Student: The target is a DUF2325 domain-containing protein from Bacillaceae.

Target sequence: MRKVVAVIGGSQKQTYKKIGEKYGVQILFHSGKNGSKKELQNVVKKADCCVLLLGACGHVSMDLVKIACKKQGKELLFHNGFGASGAIQRCVNHLNQIA

Starting nanobody: QVQLQESGGGLVQAGGSLRLSCAASGGTSLIEYMAWFRQAPGKAREFAAGISVGSGSTDYEDSVKGRFTISRDNAKNTMYLQMNSLKPEDTAVYYCAAHPDIWNPSGRDGILRLYWGKGTQVTVSS

Here is the predicted structure of the unmutated complex.
């Protein structure tokens, strides 16, 4: 099964998916705007690695993702670089390190 | 690098009690949250109880509320799980987990890592 990388924040869903295909991972995208607790819990549940794009995600959604990761035993990367390619690369590198 | 060591597991009759301990060492000043997870044979690892290091706030999975109590001794960097009124369904390997919360609003990259102990077996006989 392909590994799943959740990208939380931003708006470039198709770009993120293209980058994921390059690395052989599936991308789950959530904008991090007005996200419900249930939506964000489900995104975290499905993901093997989560990355949150700082500055492109609402404060409420960020707090909900942190809580979900803690309760689901998941790690969460915070990314403050420009462009999602670096964020996805960090998740891919992390997944390869723990595989 | 955080290291976690569980102890206190064993065999106990239904209705009995056990107290689990998790001692943390290495880089412990960064730990913000600790938790107990459990894994029954053939099942996924599940959250049981968690505690915030700073505030002392606790949280419990519904199936253990009222029976389990999580606590922490900050001076010893040790977390405890008091398990009362044990049932056969509580049989599992119990894992201590900890993560430093390296949330950094100054805009630097970070990670909310999760460190795991090796686990301790709890077996509840009928």
């Amino acid at each position: 099964m392909r590994k799943v990388v959740a990208v939380i924040g931003g708006s470039q869903k198709q770009t993120y998916k293209k980058i994921g295909e390059k690395y052989g991972v599936q991308i789950l995208f959530h904008s991090g705007k007005n996200g419900s607790k249930k939506e964000l819990q489900n995104v975290v549940k499905k993901a093997d690695c989560c990355v949150l794009l700082l500055g492109a995600c609402g404060h409420v959604s960020m707090d909900l993702v942190k809580i979900a990761c803690k309760k689901q035993g998941k790690e969460l990367l915070f990314h403050n670089g420009f462009g999602a390619s670096g964020a996805i690369q960090r998740c891919v590198n992390h997944l390869n390190q723990i595989a | 690098q955080v290291q976690l060591q569980e102890s206190g597991g064993g065999l106990v009759q239904a209705g009995g009690s056990l107290r689990l301990s998790c001692a943390a060492s290495g880089g412990t000043s960064l730990i913000e949250y600790m938790a107990w997870f459990r894994q029954a044979p053939g099942k996924a690892r599940e959250f049981a109880a968690g505690i915030s290091v700073g505030s002392g706030s606790t949280d419990y999975e519904d199936s253990v509320k009222g029976r389990f109590t999580i606590s922490r001794d900050n001076a010893k960097n040790t977390m405890y799980l008091q398990m009362n009124s044990l049932k056969p369904e509580d049989t599992a390997v119990y894992y201590c987990a900890a993560h430093p919360d390296i949330w950094n609003p100054s805009g630097r990259d970070g990670i909310l890592r999760l460190y795991w102990g090796k686990g301790t077996q709890v077996t509840v006989s009928s």

Tutor: All the structures and outcomes we discuss are computed predictions, and none has been measured in an experiment.

Student: Numbering each chain sequentially, what does Ile111Leu do in the binder's CDR3?

Tutor: Predicted affinity is much lower. Ile111 rests against Leu77 in a target strand, and with leucine the binder has no reliable modelled placement. Both side chains are hydrophobic and equal in size, so isoleucine's branch near the backbone, which suits extended chains, may be what matters.

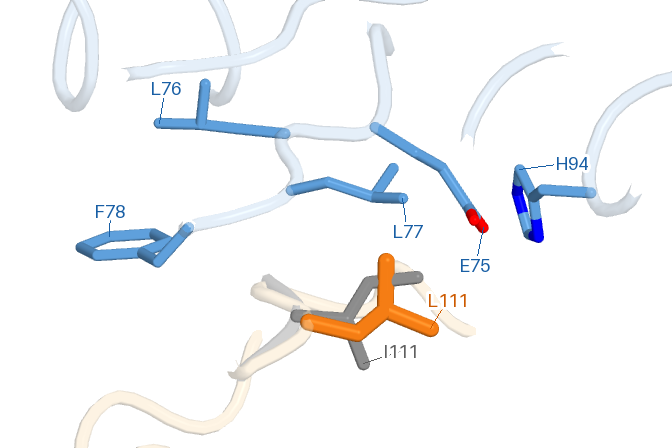
Ile111Leu near target Leu76, Leu77 and Phe78, with the old side chain gray, the new one orange and target residues blue. Each close-up shows one of several predicted models, with close polar atoms joined by dashes; only those that persist from model to model count as bonds in the text.

Student: And Asp109Glu, in the same loop?

Tutor: It lowers predicted affinity. Asp109 forms a salt bridge with target Arg90 and a hydrogen bond to the backbone of target Asn80. Glutamate keeps the charge but reaches farther, which might disturb this arrangement, although the binding geometry becomes too uncertain to tell.

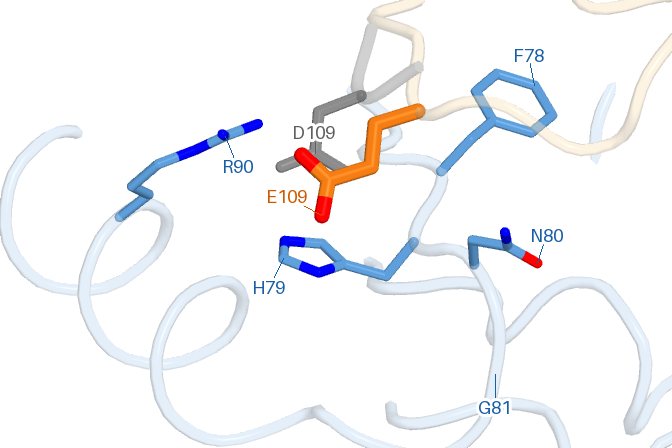
Asp109Glu with target His79, Asn80 and Arg90.

Student: What about Glu32Asp in CDR1?

Tutor: Predicted affinity is about the same. Glu32 only grazes target Lys70, whereas aspartate forms a salt bridge with it. An exposed charge pair may gain little over contact with water. The starting design remains the current lead.

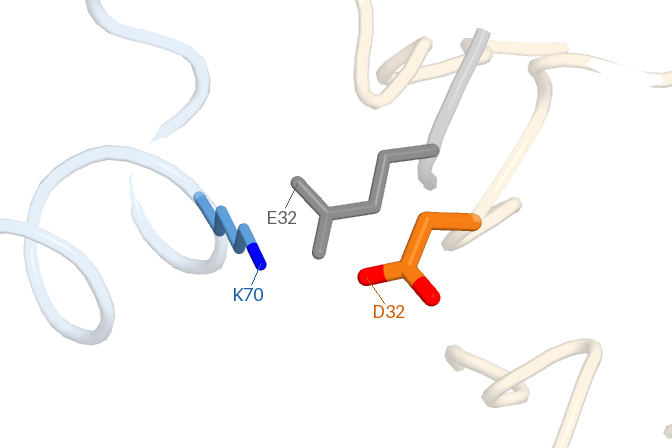
Glu32Asp beside target Lys70.

Student: How does Arg108Tyr fare in CDR3?

Tutor: Predicted affinity falls sharply. Arg108 has only marginal contact with target Leu54 and Asn80, and the tyrosine variant cannot be placed with confidence. Such faint contacts don't explain so large a loss.

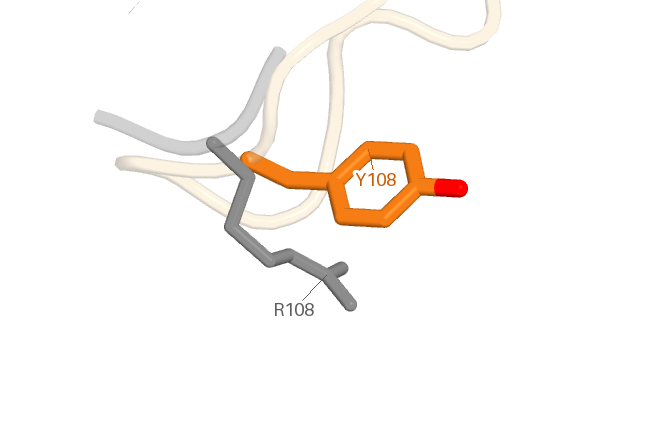
Arg108Tyr, with no target residue close enough to be drawn.

Student: What happens with Arg113Gly, farther along CDR3?

Tutor: The result is much lower predicted affinity, with no dependable binding geometry. Arg113 just brushes target Glu75 and His94. Glycine removes a positive charge near that glutamate and makes the backbone more flexible, and either could contribute.

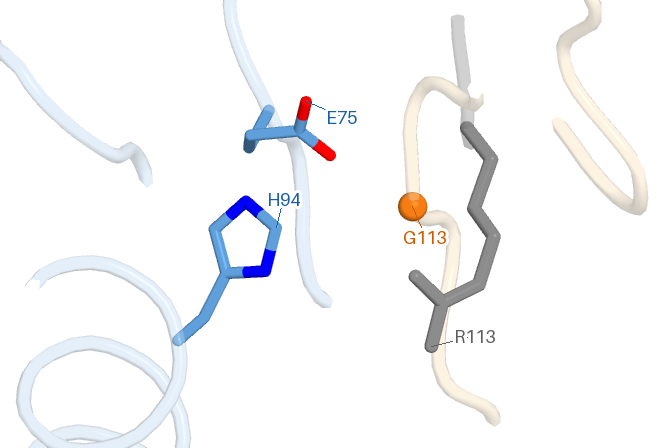
Arg113Gly with target Glu75 and His94.

Student: And Leu114Ser next door?

Tutor: Predicted affinity drops a long way. Leu114 lies against Gly73 and Glu75 in a target loop and makes a backbone hydrogen bond to Glu75. Small, polar serine probably covers that surface poorly, though its position in the complex is unresolved.

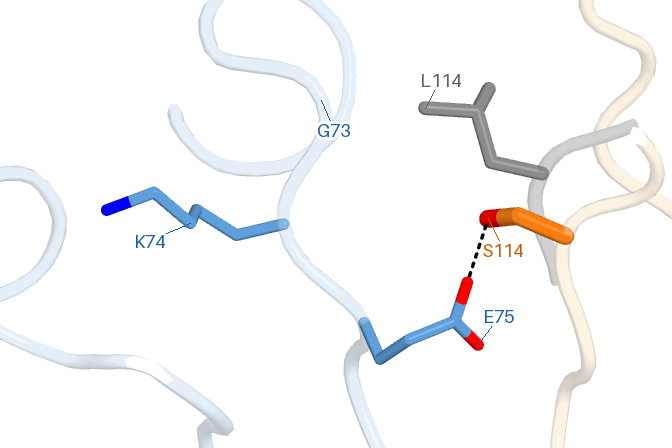
Leu114Ser near target Gly73, Lys74 and Glu75.

Student: What about two CDR3 substitutions together, Trp103Phe/Leu112Glu?

Tutor: The pair gives far lower predicted affinity and no trustworthy pose. Trp103 lightly touches target Met62 and Lys66. Leu112 sits against target Lys70 and Leu76, pairing its backbone with that of Leu76. A charge in this hydrophobic contact could be costly, but so could the smaller ring, and this round cannot separate them.

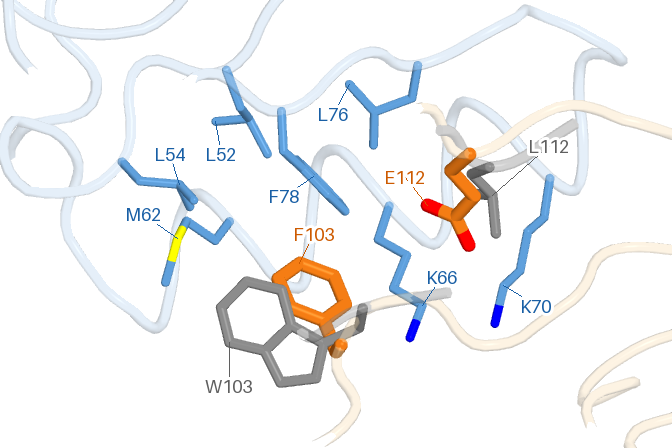
Trp103Phe/Leu112Glu with target Met62, Lys66, Lys70, Leu76 and Phe78.

Student: What does Leu114Val do?

Tutor: Predicted affinity is much higher, making this the current lead. Valine gives up leucine's contact with target Gly73 but keeps both the packing and the backbone hydrogen bond with Glu75. Elsewhere, binder Arg113 gains a salt bridge to Glu75, binder His99 reaches Gly73, and binder Glu32 settles against target Lys70. A compact, branched hydrophobic side chain seems to let its neighbours fit more closely.

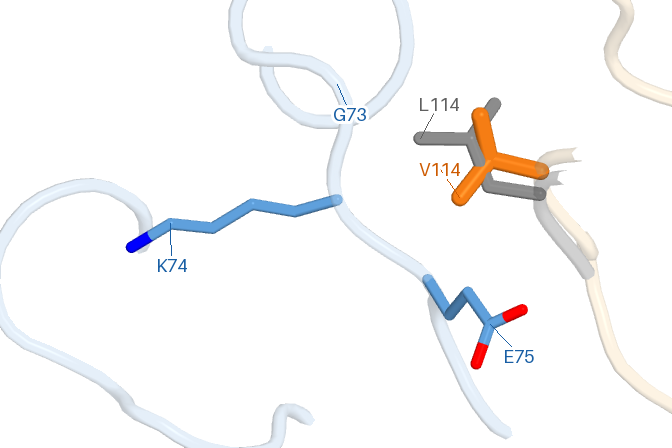
Leu114Val beside target Gly73, Lys74 and Glu75.

Student: Building on that, how about Asn104Thr in CDR3?

Tutor: Predicted affinity is lower. Neither residue has a lasting contact with the target, yet binder Glu32 loses its packing and salt bridge with target Lys70, and binder His99 loses target Gly73. The effect looks indirect, perhaps through the shape of the loop. Asn104 stays.

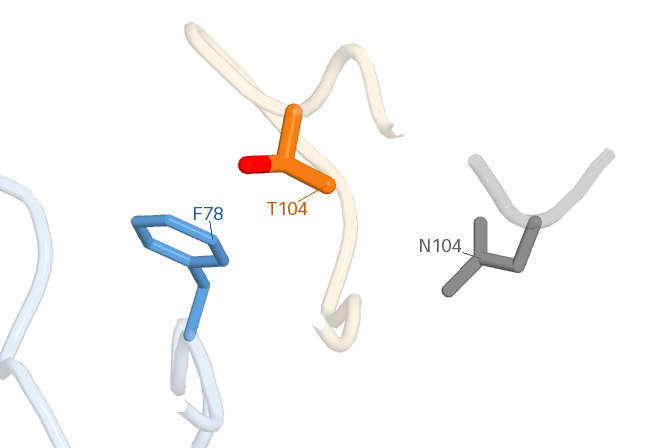
Asn104Thr near target Phe78, with the old binder laid onto the new pose.

Student: And Glu32Asp/His99Phe, in CDR1 and CDR3?

Tutor: Predicted affinity rises substantially, and both substitutions join Val114 in the current lead. Glu32 bridges to target Lys66 and Lys70 and packs against Lys70, while aspartate keeps only the Lys70 salt bridge. Phe99 retains histidine's contacts with target Lys70 and Gly73 but lacks its hydrogen bond to the Lys70 backbone. Binder Leu112 also stops packing against target Leu76.

These losses don't explain the gain. A nonpolar ring may suit the hydrocarbon stretch of the lysine, but neither substitution is tested alone in this background, so the credit belongs to the pair.

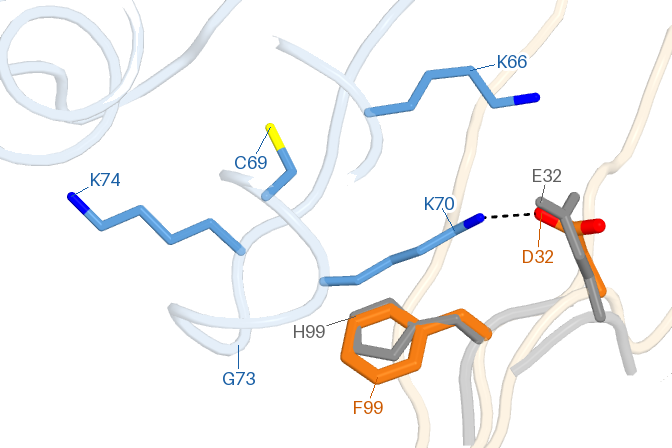
Glu32Asp/His99Phe with target Lys66, Lys70 and Gly73.

Student: What if position 114 reverts, with Val114Leu?

Tutor: That makes predicted affinity much lower. Leucine keeps the contacts with target Glu75 and adds Gly73 and Lys74, and a couple of other CDR3 contacts return. However, binder Phe99 loses Gly73, binder Leu112 loses target Phe78, and binder Arg108 loses its backbone pairing with target Asn80. The larger residue appears to gain contacts at its neighbours' expense, so valine is retained.

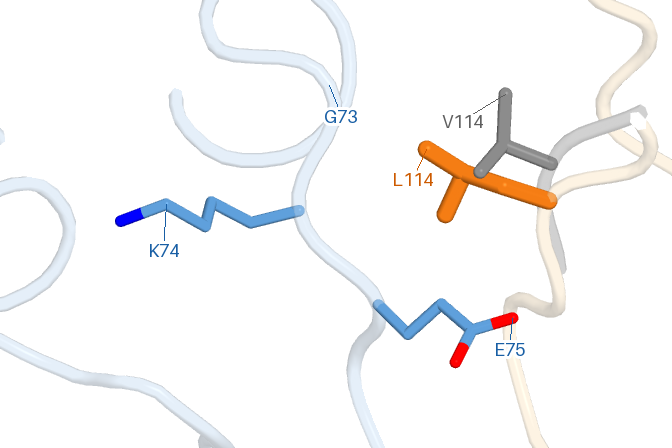
Val114Leu next to target Gly73, Lys74 and Glu75.

Student: What comes of Gly110Asp, within CDR3?

Tutor: A steep fall in predicted affinity, and the binder's placement becomes uncertain. Gly110 uses its backbone to hydrogen bond with the backbone of target Phe78 and with target Arg90. An acid near arginine might look attractive, but this close approach may leave no room for a side chain, or may need glycine's backbone freedom.

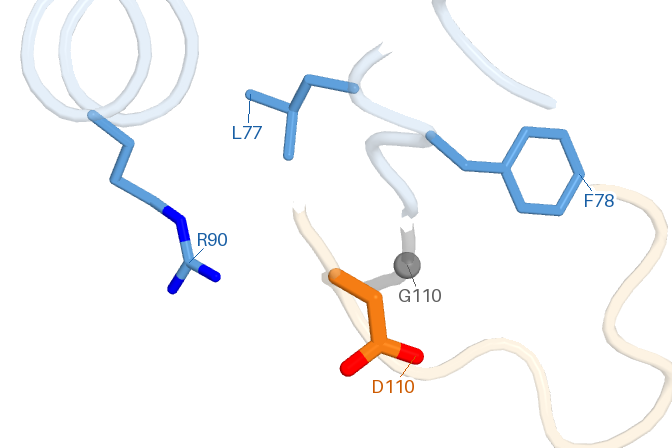
Gly110Asp with target Leu77, Phe78 and Arg90.

Student: How does Ser106Gly/Asp109Tyr compare, both in CDR3?

Tutor: Predicted affinity hardly changes. Position 106 makes no persistent target contact with either residue. Tyr109 gives up the salt bridge to target Arg90 but lies against both Arg90 and target His79, so ring packing may compensate for the lost charge. Neither substitution is carried forward.

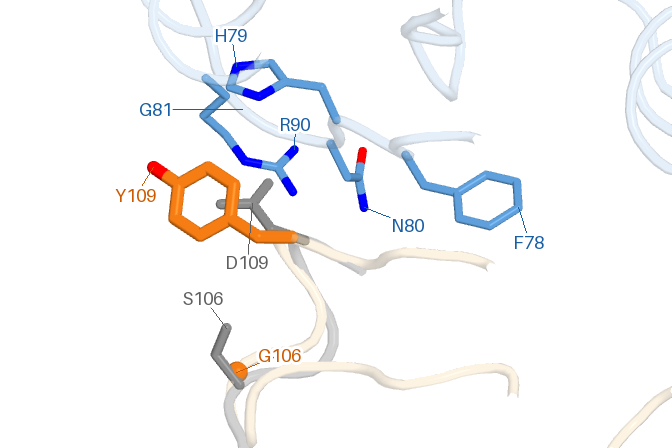
Ser106Gly/Asp109Tyr near target His79, Asn80 and Arg90.

Student: And Gly54Ala in the binder's CDR2?

Tutor: Predicted affinity stays level. Neither glycine nor alanine engages the target consistently, so the added methyl group presumably has little to help or hinder. The current lead keeps glycine.

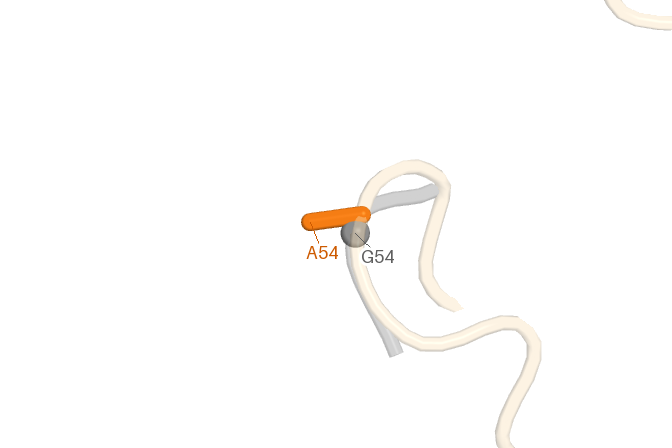
Gly54Ala, with no target residue near enough to be shown.

Student: What about combining substitutions as Gly54Ala/Asp109Tyr?

Tutor: There is no appreciable change in predicted affinity, and the current lead stands. Ala54 still has no stable target contact, Tyr109 again trades the salt bridge for packing against target His79 and Arg90, and binder Tyr33 picks up target Ile67. Since Gly54Ala alone is neutral, tyrosine appears to be an even exchange for aspartate.

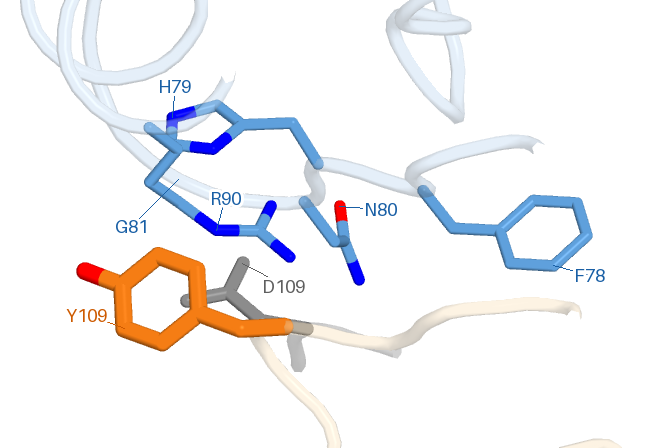
Asp109Tyr with target Phe78, His79 and Arg90.

Student: What does Asp109Glu do on the current lead?

Tutor: Predicted affinity is essentially unchanged, so aspartate stays. Glutamate preserves both the packing and the salt bridge with target Arg90. The same substitution lowers predicted affinity in the starting design, where Asp109 also bonds to the backbone of target Asn80. The current lead lacks that bond, which may be why length matters less here.

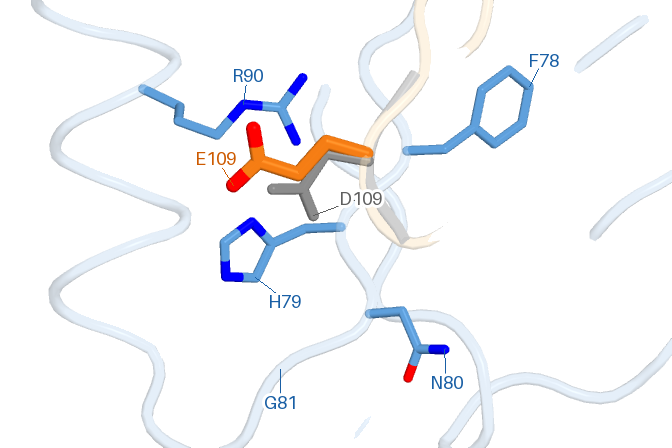
Asp109Glu beside target His79, Asn80 and Arg90.

Student: And Leu112Gly in CDR3?

Tutor: Predicted affinity is far lower. Glycine keeps the backbone pairing with target Leu76 but loses leucine's contacts with target Lys70 and Phe78. Binder Asp101 also loses its salt bridge to target Lys66, and binder Trp103 leaves target Leu54 and Phe78, while binder Gly107 gains a hydrogen bond to target Asn80. The leucine side chain seems to anchor the surrounding loop in a way backbone bonding cannot.

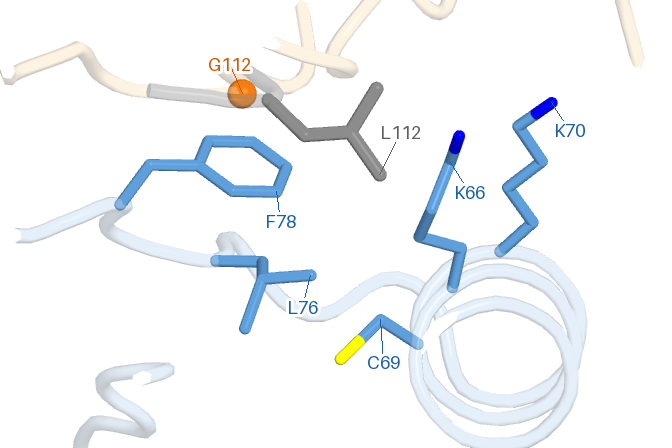
Leu112Gly with target Lys66, Lys70, Leu76 and Phe78.

Student: Which design comes out best overall?

Tutor: The one carrying Glu32Asp/His99Phe/Leu114Val, which has a confidently modelled interface and much higher predicted affinity than the start.

Its sequence is: QVQLQESGGGLVQAGGSLRLSCAASGGTSLIDYMAWFRQAPGKAREFAAGISVGSGSTDYEDSVKGRFTISRDNAKNTMYLQMNSLKPEDTAVYYCAAFPDIWNPSGRDGILRVYWGKGTQVTVSS

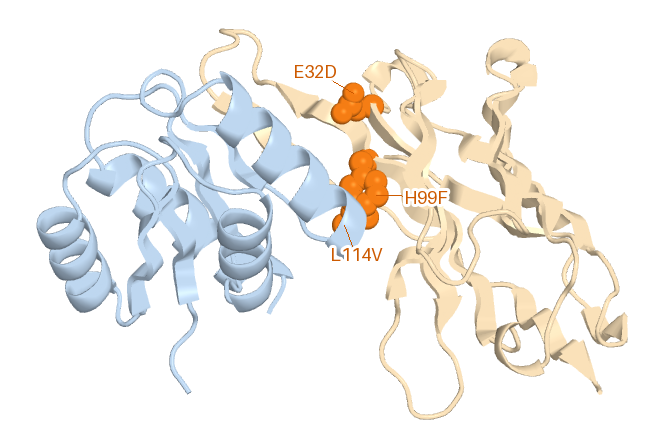
The whole final complex, with the target pale blue, the binder pale orange and the side chains that differ from the start as orange spheres.

Student: So what does this target want from a binder?

Tutor: The predictions favor a CDR3 that runs along target residues Glu75 to Asn80, making backbone hydrogen bonds from binder positions 108, 110, 112 and 114. That stretch does best with glycine at 110, isoleucine at 111 against target Leu77, leucine at 112 against target Lys70 and Phe78, and compact valine at 114 against target Glu75. Arginine is favored at 108 and at 113, where it pairs with Glu75. Binder position 109, facing target Arg90, accepts aspartate, glutamate or tyrosine in the improved design.

Around the target's lysine-rich helix, the predictions favor binder Asp32 and Phe99 together at Lys70, with binder Asp101 pairing with Lys66. Binder Trp103 covers target Leu54 and Phe78. Binder Tyr33, Asp59 and the framework aromatics Phe37, Phe47 and Trp116 meet target Lys70 to Gly73, though these rounds never vary them.

The changes to avoid, by these predictions, are aspartate at binder position 110, leucine at 111, glycine at 112 or 113, tyrosine at 108, serine or leucine at 114, and Trp103Phe/Leu112Glu. Asn104 is also best kept despite making no steady contact, since a residue can apparently matter through the loop it supports.